The target is an Hpt domain-containing protein from an unclassified Paracoccus.

Target sequence: MLDWGRIHELREEVGEDEFSLILDLFLDEVEGVVMRLAGREPARLASDLHFLVGCARNLGFRSFDRICVRSERLACNDRADEIRLDELIACYASSKRALFQGLQADQLGEGRWRA

Starting antibody Fv, with heavy (HC) and light (LC) chains each numbered sequentially: VH: QVQLQQSGAELVKPGASVKLSCKASGYNFLAYPLYWVKQRPGQGLEWIGEINFLTGEANFNEKFKSKATLTVDKSSSTAYMQLSSLTSEDSAVYYCTRDHPNSYWGQGTLVTVSA VL: DIQMTQSPASLSVSVGETVTITCRASENIGRYLAWYQQKQGKSPQLLVYAASNREDGVPSRFSGSGSGTQYSLKINSLQSEDFGSYYCQHEGDDSRTFGGGTKLEIK

Co-folded model of the target and the binder:
Amino acid sequence: MLDWGRIHELREEVGEDEFSLILDLFLDEVEGVVMRLAGREPARLASDLHFLVGCARNLGFRSFDRICVRSERLACNDRADEIRLDELIACYASSKRALFQGLQADQLGEGRWRA
Amino acid sequence: QVQLQQSGAELVKPGASVKLSCKASGYNFLAYPLYWVKQRPGQGLEWIGEINFLTGEANFNEKFKSKATLTVDKSSSTAYMQLSSLTSEDSAVYYCTRDHPNSYWGQGTLVTVSA
Amino acid sequence: DIQMTQSPASLSVSVGETVTITCRASENIGRYLAWYQQKQGKSPQLLVYAASNREDGVPSRFSGSGSGTQYSLKINSLQSEDFGSYYCQHEGDDSRTFGGGTKLEIK
Repeated sequence: MLDWGRIHELREEVGEDEFSLILDLFLDEVEGVVMRLAGREPARLASDLHFLVGCARNLGFRSFDRICVRSERLACNDRADEIRLDELIACYASSKRALFQGLQADQLGEGRWRA
Repeated sequence: QVQLQQSGAELVKPGASVKLSCKASGYNFLAYPLYWVKQRPGQGLEWIGEINFLTGEANFNEKFKSKATLTVDKSSSTAYMQLSSLTSEDSAVYYCTRDHPNSYWGQGTLVTVSA
Repeated sequence: DIQMTQSPASLSVSVGETVTITCRASENIGRYLAWYQQKQGKSPQLLVYAASNREDGVPSRFSGSGSGTQYSLKINSLQSEDFGSYYCQHEGDDSRTFGGGTKLEIK
């Protein structure tokens, strides 16, 4: 689901304190696009999916990357009706939960270590 | 509103360097790469490279790898392009631009290399 | 490196005519192609993205088509404000190569 190697690399590149802020800002933008996909804007579908592929790769959202790539190919080949937007949205939500659960486990592990 | 505000015109001597700026405002710039484009007088558009605001990583057209250096300052939402070892071939208008889902272009910066 | 071959390089036409500009990619780029218009002294403006999708505010007389390696921009019933230069561009992850451009002039 997640590429934790990529996620850790990103955290090191931006710093721990900046990572949390940058992550929140980045996810706010991504969720805005995901909400737009739920609308009835087929003309923007391919462009929005292209954006989400880039975002998924930046964040290490491996499963979300895959479904966005597959969905983008369908949109670009006049097969947009085959795109499972419900699965794409669910995959994003699961990836986000897994990310924050993994980050929280690191903090809890550190806290238990000190307790 | 989205704006890409570029620095002012430059008159420089051959062999010198110049640093151009592009300040992004009115959108979440961390989610969108920024691209640089060259246009010599009376000629077409040439892609120079792109910079990832999130990671600071740059990707270049091979022609420009030794000519251009791309950097970002996240705190000021500003991207920079430094052009080195200037010759008359570098006299051009330089644009910064952000693509999809909507397209935005800076106003361009004229660089004139004159003895 | 993906090369974009655009034709014709220039075209003299009258208002009301239909114009087709073509762009050929050196390899399959799917639908990752944009069309830009640049009027003299101005920044380029996006007309079409993803080969066939018009940007907001672009008149319906502009249409993009194609996929794979062959792409076209068509201007139906040319208007006086349509004169200028037109560029195709590959919208790739590692390459955003422009075509050589087409200058559209009044006949």

All structures and effects on binding here are a prediction model's presumably reasonable guesses, not measurements.

What happens if HC A31F puts a ring in place of a methyl group? The replacement is predicted to be harmful. The alanine rests against target F26, E29 and F51, whereas the variant cannot be placed reliably, perhaps because phenylalanine needs more room.

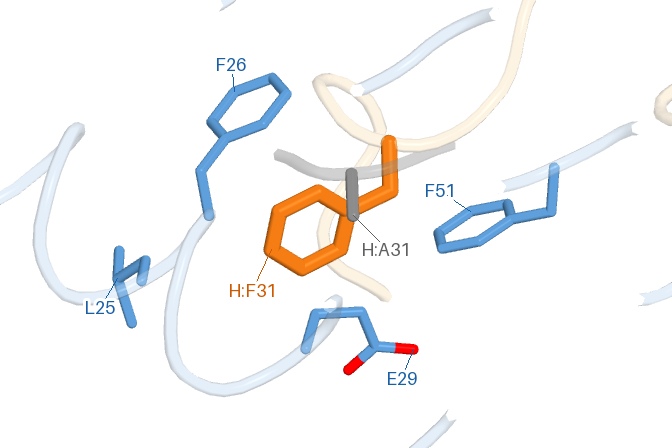
HC A31F near target L25, F26, E29 and F51, with the old side chain gray, the new one orange and target residues blue. The close-ups each come from a single predicted structure, whose polar contacts are dashed; the discussion ignores those that don't recur across predictions.

How does HC P101I fare in the third heavy-chain loop? The modelled interface deteriorates. The proline only grazes target R36, R44, S47 and D48, and the variant's position is uncertain, so contacts do not explain the loss.

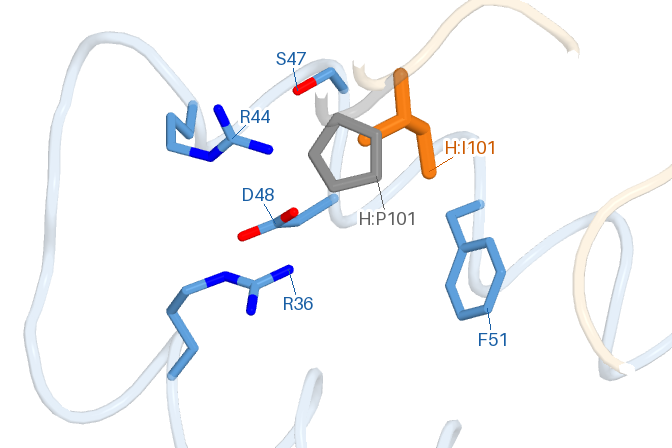
HC P101I beside target R36, R44, S47 and D48.

What if HC N28G, Y32L and L54V come together? This variant is predicted to bind more weakly and has no dependable docking. In the parent sequence, HC N28 hydrogen-bonds to the backbone of target L25, HC Y32 hydrogen-bonds to target E29 and leans on F51, and HC L54 meets target L10, I22 and F26. Shrinking any of these side chains could be responsible.

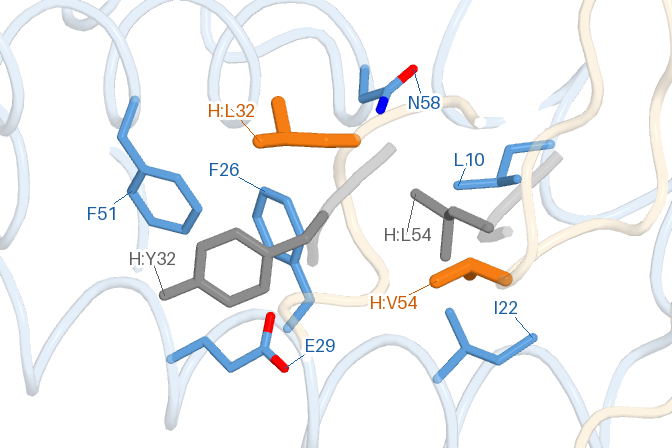
HC L54V and Y32L among target L10, I22, F26, E29 and F51.

What do HC N52D, HC N102G and LC Y32R do as a group? They are predicted to be harmful. The original residues hydrogen-bond to target N58, R44 and E72, respectively. The new complex is too uncertain to show what survives, and no replacement can be singled out.

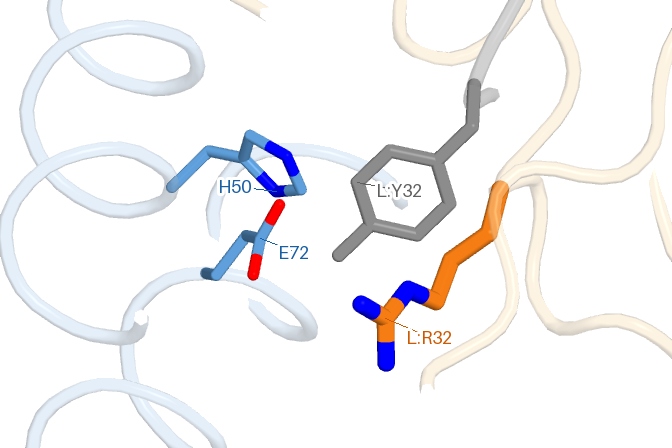
LC Y32R beside target H50 and E72.

What does HC L54V do alone? Predicted binding weakens, and the antibody finds no settled position. Valine is still hydrophobic, but being shorter and branched nearer the backbone, it may fit target L10, I22 and F26 less well than leucine.

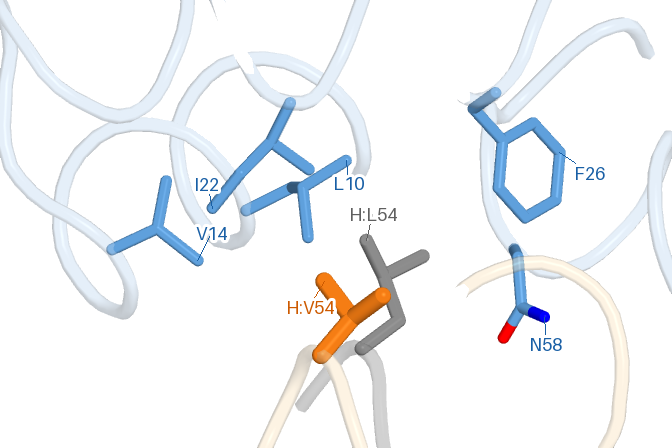
HC L54V, overlaid on the parent's pose, near target L10, I22 and F26.

How about HC Y32T, L54I and P101S? The modelled interface deteriorates, leaving no trustworthy arrangement. This trial removes the ring lying against target E29 and F51, reshapes the side chain facing target L10, I22 and F26, and may loosen a loop. Their separate costs are unknown.

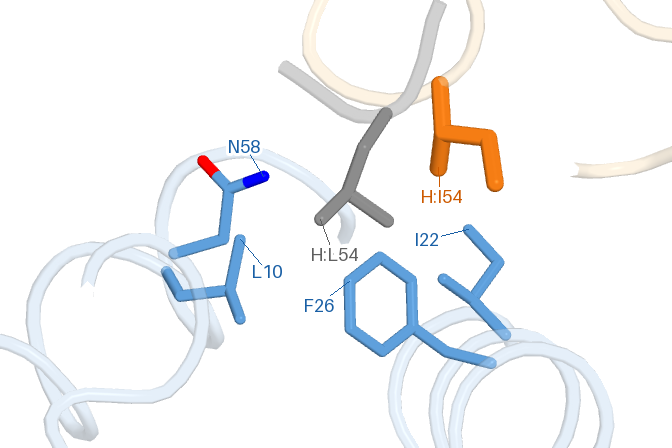
HC L54I, overlaid on the parent's pose, near target L10, I22 and F26.

What follows from LC D93Y in the third light-chain loop? The design is predicted to bind more tightly. Aspartate forms a salt bridge with target R57, while tyrosine hydrogen-bonds to target H50 and E72 and lies against H50 and V53. The backbone of LC E91 also gains a hydrogen bond to target H50.

A ring tipped with a hydroxyl offers both packing and polar bonding. That apparently outweighs losing the old bridge, along with the contacts of HC A31 with target F51 and LC D56 with target R44. LC Y93 joins the parent sequence.

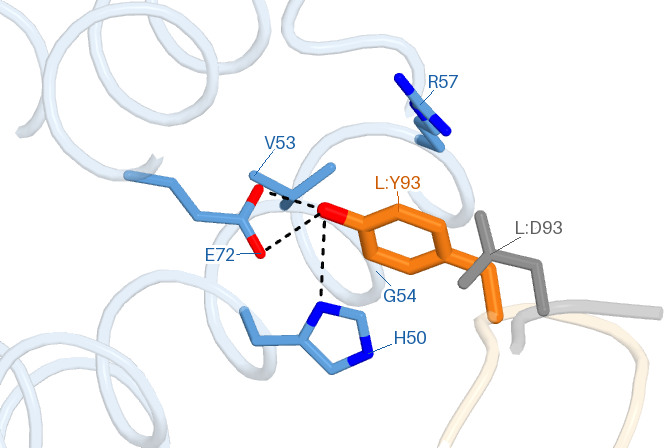
LC D93Y among target H50, V53, R57 and E72.

How does this parent respond to HC L30N, HC Y32T and LC G92T? It is predicted to bind much more weakly, with no reliable placement. HC L30 covers target I22 and L25, HC Y32 engages target E29 and F51, and LC G92 merely brushes target H50. Lost hydrophobic packing is a plausible cause, though not an isolated one.

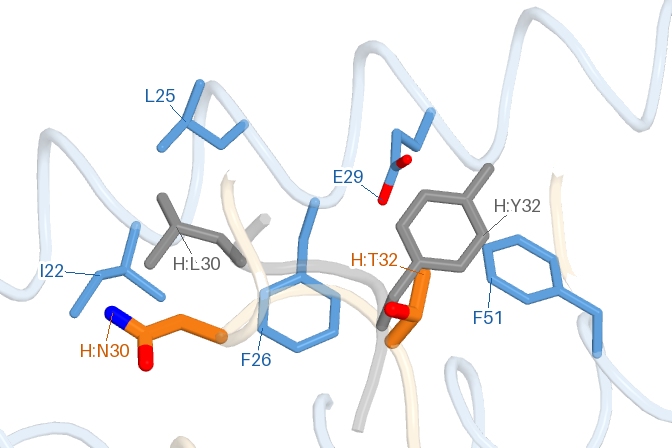
HC L30N and Y32T near target I22, L25, E29 and F51.

Where do HC N28Q, L30S and G56P lead? The modelled interface deteriorates sharply, and its geometry becomes uncertain. The first two replacements alter residues touching target I22, L25 and E29. HC G56 has no lasting contact, but proline could strain its loop.

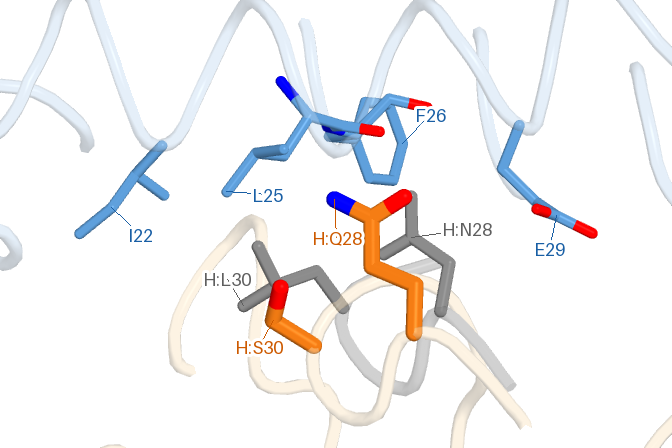
HC L30S and N28Q, overlaid on the parent's pose, near target I22, L25 and E29.

What does HC A31F do with LC Y93 present? It is predicted to be very harmful. Alanine's fit against target F26 and E29 gives way to an unresolved binding arrangement, again suggesting limited space.

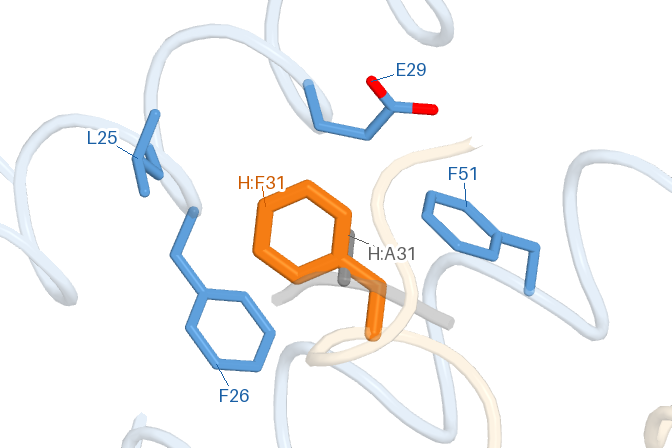
HC A31F beside target L25, F26, E29 and F51.

And what of HC H100L in the third heavy-chain loop? Much weaker binding is predicted. Histidine sits against target S47, and the leucine variant cannot be docked with confidence. That modest contact hardly explains so large a loss.

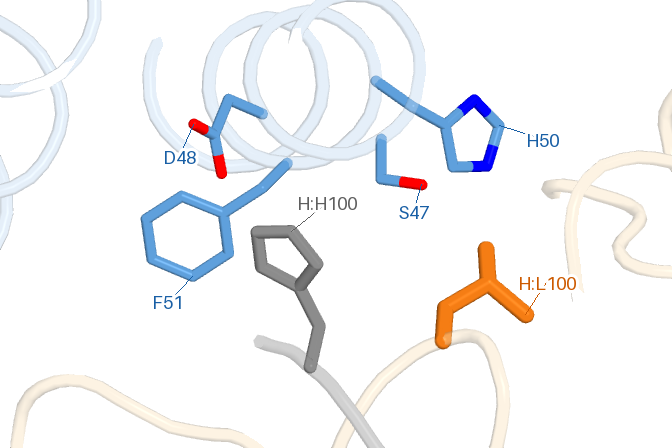
HC H100L, overlaid on the parent's pose, near target S47, D48, H50 and F51.

What changes with LC Y93K? The modelled interface deteriorates. Tyrosine's contacts with target H50, V53 and E72 disappear, and lysine brings a positive charge close to target R57, which probably repels it. LC D56 regains its salt bridge with target R44, evidently without making up the difference.

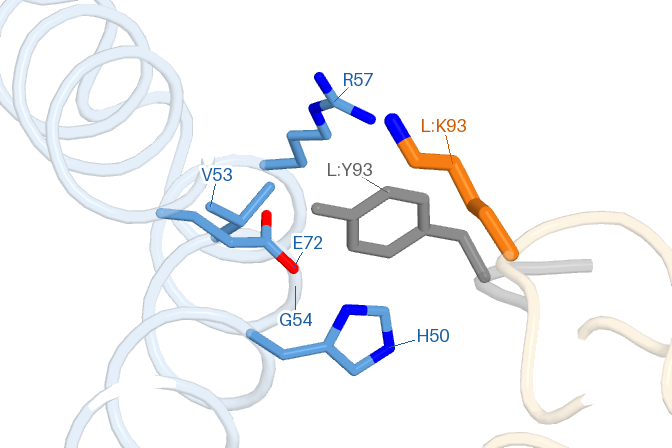
LC Y93K among target H50, V53, R57 and E72.

What comes of combining HC E57K, HC H100L and LC E91F? Together they are predicted to be helpful, and all three enter the parent sequence. HC E57 pairs with target R6, whereas the lysine forms salt bridges with target E9 and E13 and rests against E13, despite the like charge of R6 nearby. HC A31 also recovers its contact with target F51.

The other replacements give up HC H100's contact with target S47 and LC E91's backbone hydrogen bond to target H50, with no steady contacts in return. Better charge matching is a tempting explanation, but the trial does not isolate it. HC H100L, so costly alone, shows how much an outcome can depend on accompanying replacements.

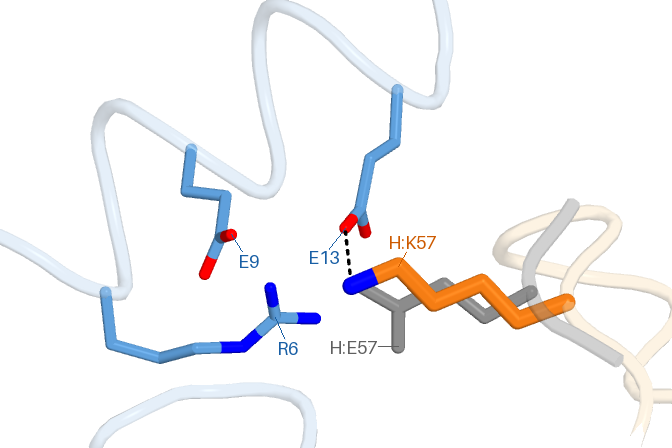
HC E57K near target R6, E9 and E13.

How does LC G30D affect the first light-chain loop's contribution? The modelled interface improves. Glycine makes no steady contact, but aspartate reaches target R73 in a salt bridge, a likely source of the gain. LC Y49 now touches target A46 and LC A50 touches target C76, although HC K57 loses its bridge to target E9. LC D30 is carried forward.

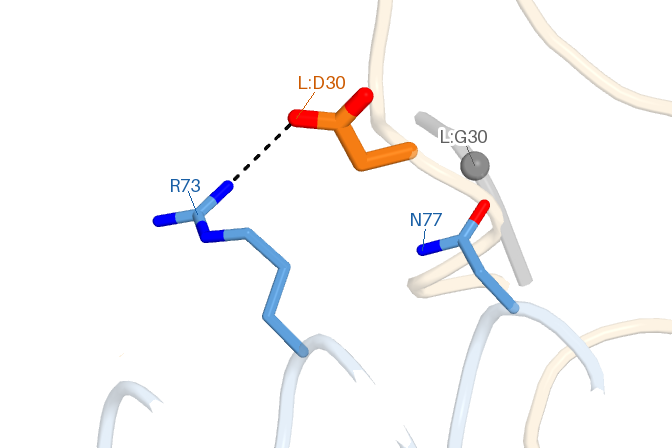
LC G30D beside target R73 and N77.

What does HC L54V do in this setting? The variant is predicted to bind more weakly. Leucine contacts target L10, F26 and N58, while valine meets target I22 instead. The patch seems to suit leucine's reach and shape.

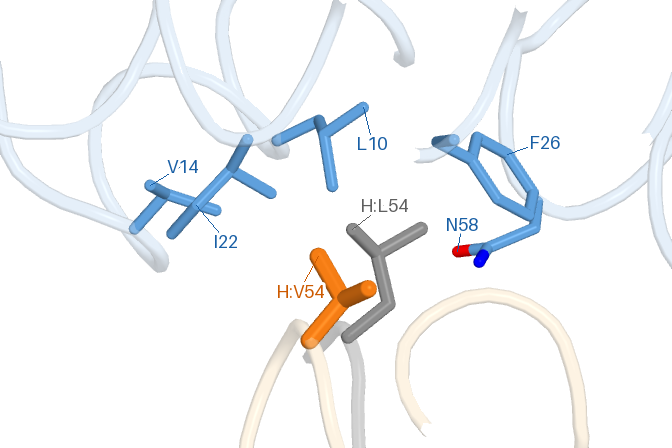
HC L54V among target L10, I22, F26 and N58.

How does the current parent take HC A31F? The replacement is predicted to be harmful. The ring keeps target F26 and E29 but trades F51 for L25. HC N28 and L30 both lose hold of target L25, and HC N28 switches from packing against target E29 to hydrogen-bonding with it. Although HC L54 gains target I22, the bulky ring appears to displace useful neighbours.

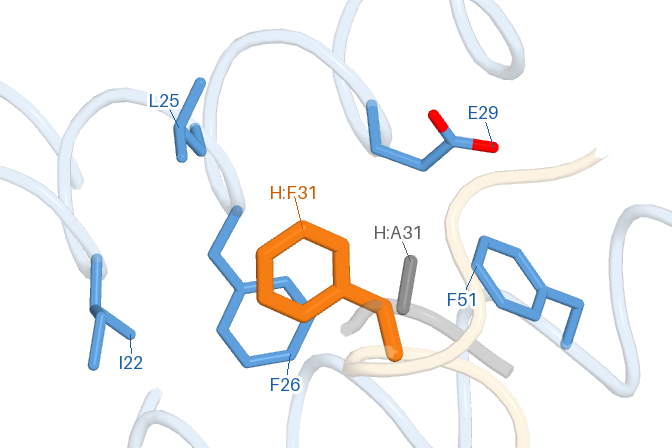
HC A31F among target I22, L25, F26, E29 and F51.

What is the effect of HC P101V? Binding is expected to weaken. Valine settles against target S47, which proline only skims, so the contacts do not account for the result. Since isoleucine also fares poorly here, proline may matter for the loop's shape.

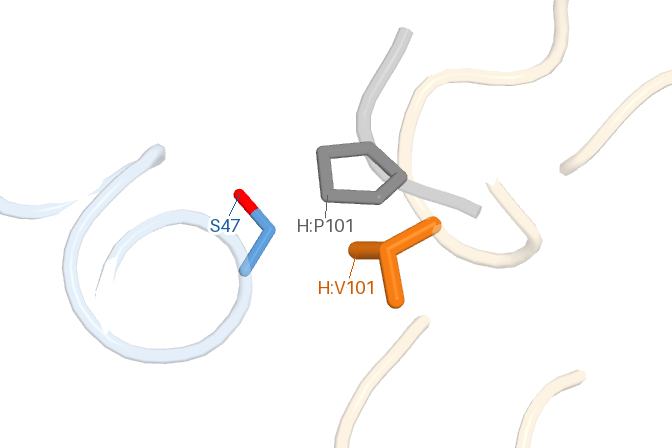
HC P101V beside target S47.

What happens when HC A31F accompanies LC Y32R and LC G92S? The modelled interface deteriorates greatly. The phenylalanine again takes target L25 from HC N28 and L30, and HC L54 trades target N58 for I22. LC Y32 hydrogen-bonds to target E72 and lies against E72 and C76, whereas arginine offers only a salt bridge to E72. LC position 92 scarcely reaches target H50 either way. The loss exceeds that of HC A31F alone, suggesting that one or both light-chain replacements add to it.

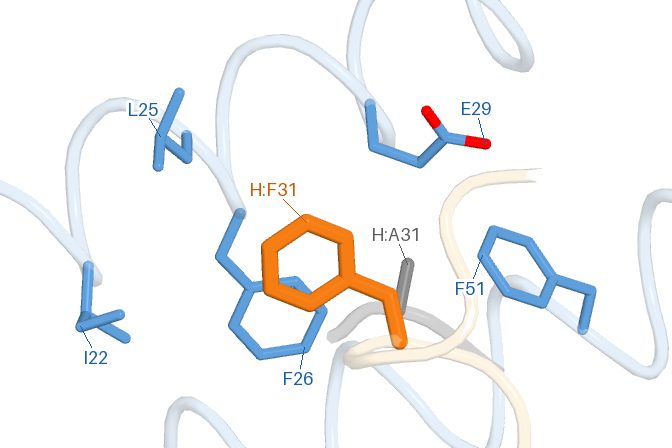
HC A31F near target I22, L25, F26, E29 and F51.

The best design overall carries HC E57K and H100L with LC G30D, E91F and D93Y. It is predicted to bind much more tightly than the starting antibody, and its interface is modelled with confidence.

Final sequence: VH: QVQLQQSGAELVKPGASVKLSCKASGYNFLAYPLYWVKQRPGQGLEWIGEINFLTGKANFNEKFKSKATLTVDKSSSTAYMQLSSLTSEDSAVYYCTRDLPNSYWGQGTLVTVSA VL: DIQMTQSPASLSVSVGETVTITCRASENIDRYLAWYQQKQGKSPQLLVYAASNREDGVPSRFSGSGSGTQYSLKINSLQSEDFGSYYCQHFGYDSRTFGGGTKLEIK

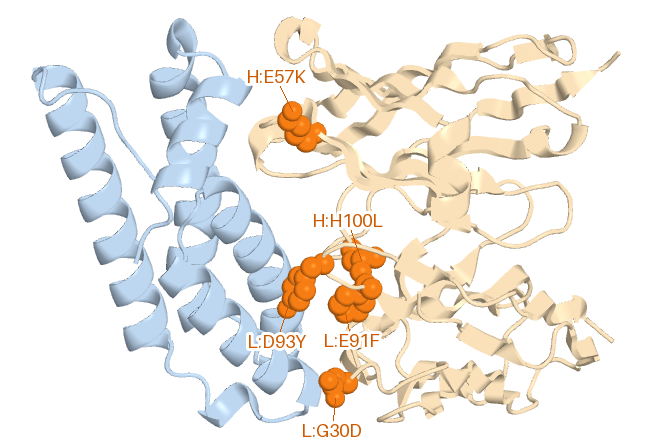
The final complex, with the target pale blue, the binder pale orange and the replaced side chains as orange spheres.

On the heavy chain, the predictions favor a close fit over target L10, I22, L25, F26 and F51: leucines at HC 30 and 54, a small alanine at HC 31, and a tyrosine at HC 32 that also bonds to target E29. HC N28 and N52 add hydrogen bonds, and proline is preferred at HC 101. HC K57, HC L100 and LC F91 are supported only as a set; in the final model, the lysine rests on target E13 and the phenylalanine on target H50.

On the light chain, they favor tyrosines at LC 32 and 93, which both hydrogen-bond to target E72 and between them cover target H50, V53, R57 and C76. An acidic residue at LC 30 suits target R73, alongside the salt bridges from LC R31 to target D78 and LC D56 to target R44. The predictions argue against a bulky ring at HC 31, valine at HC 54, valine or isoleucine at HC 101, HC H100L on its own, and a positive charge at LC 93 beside target R57.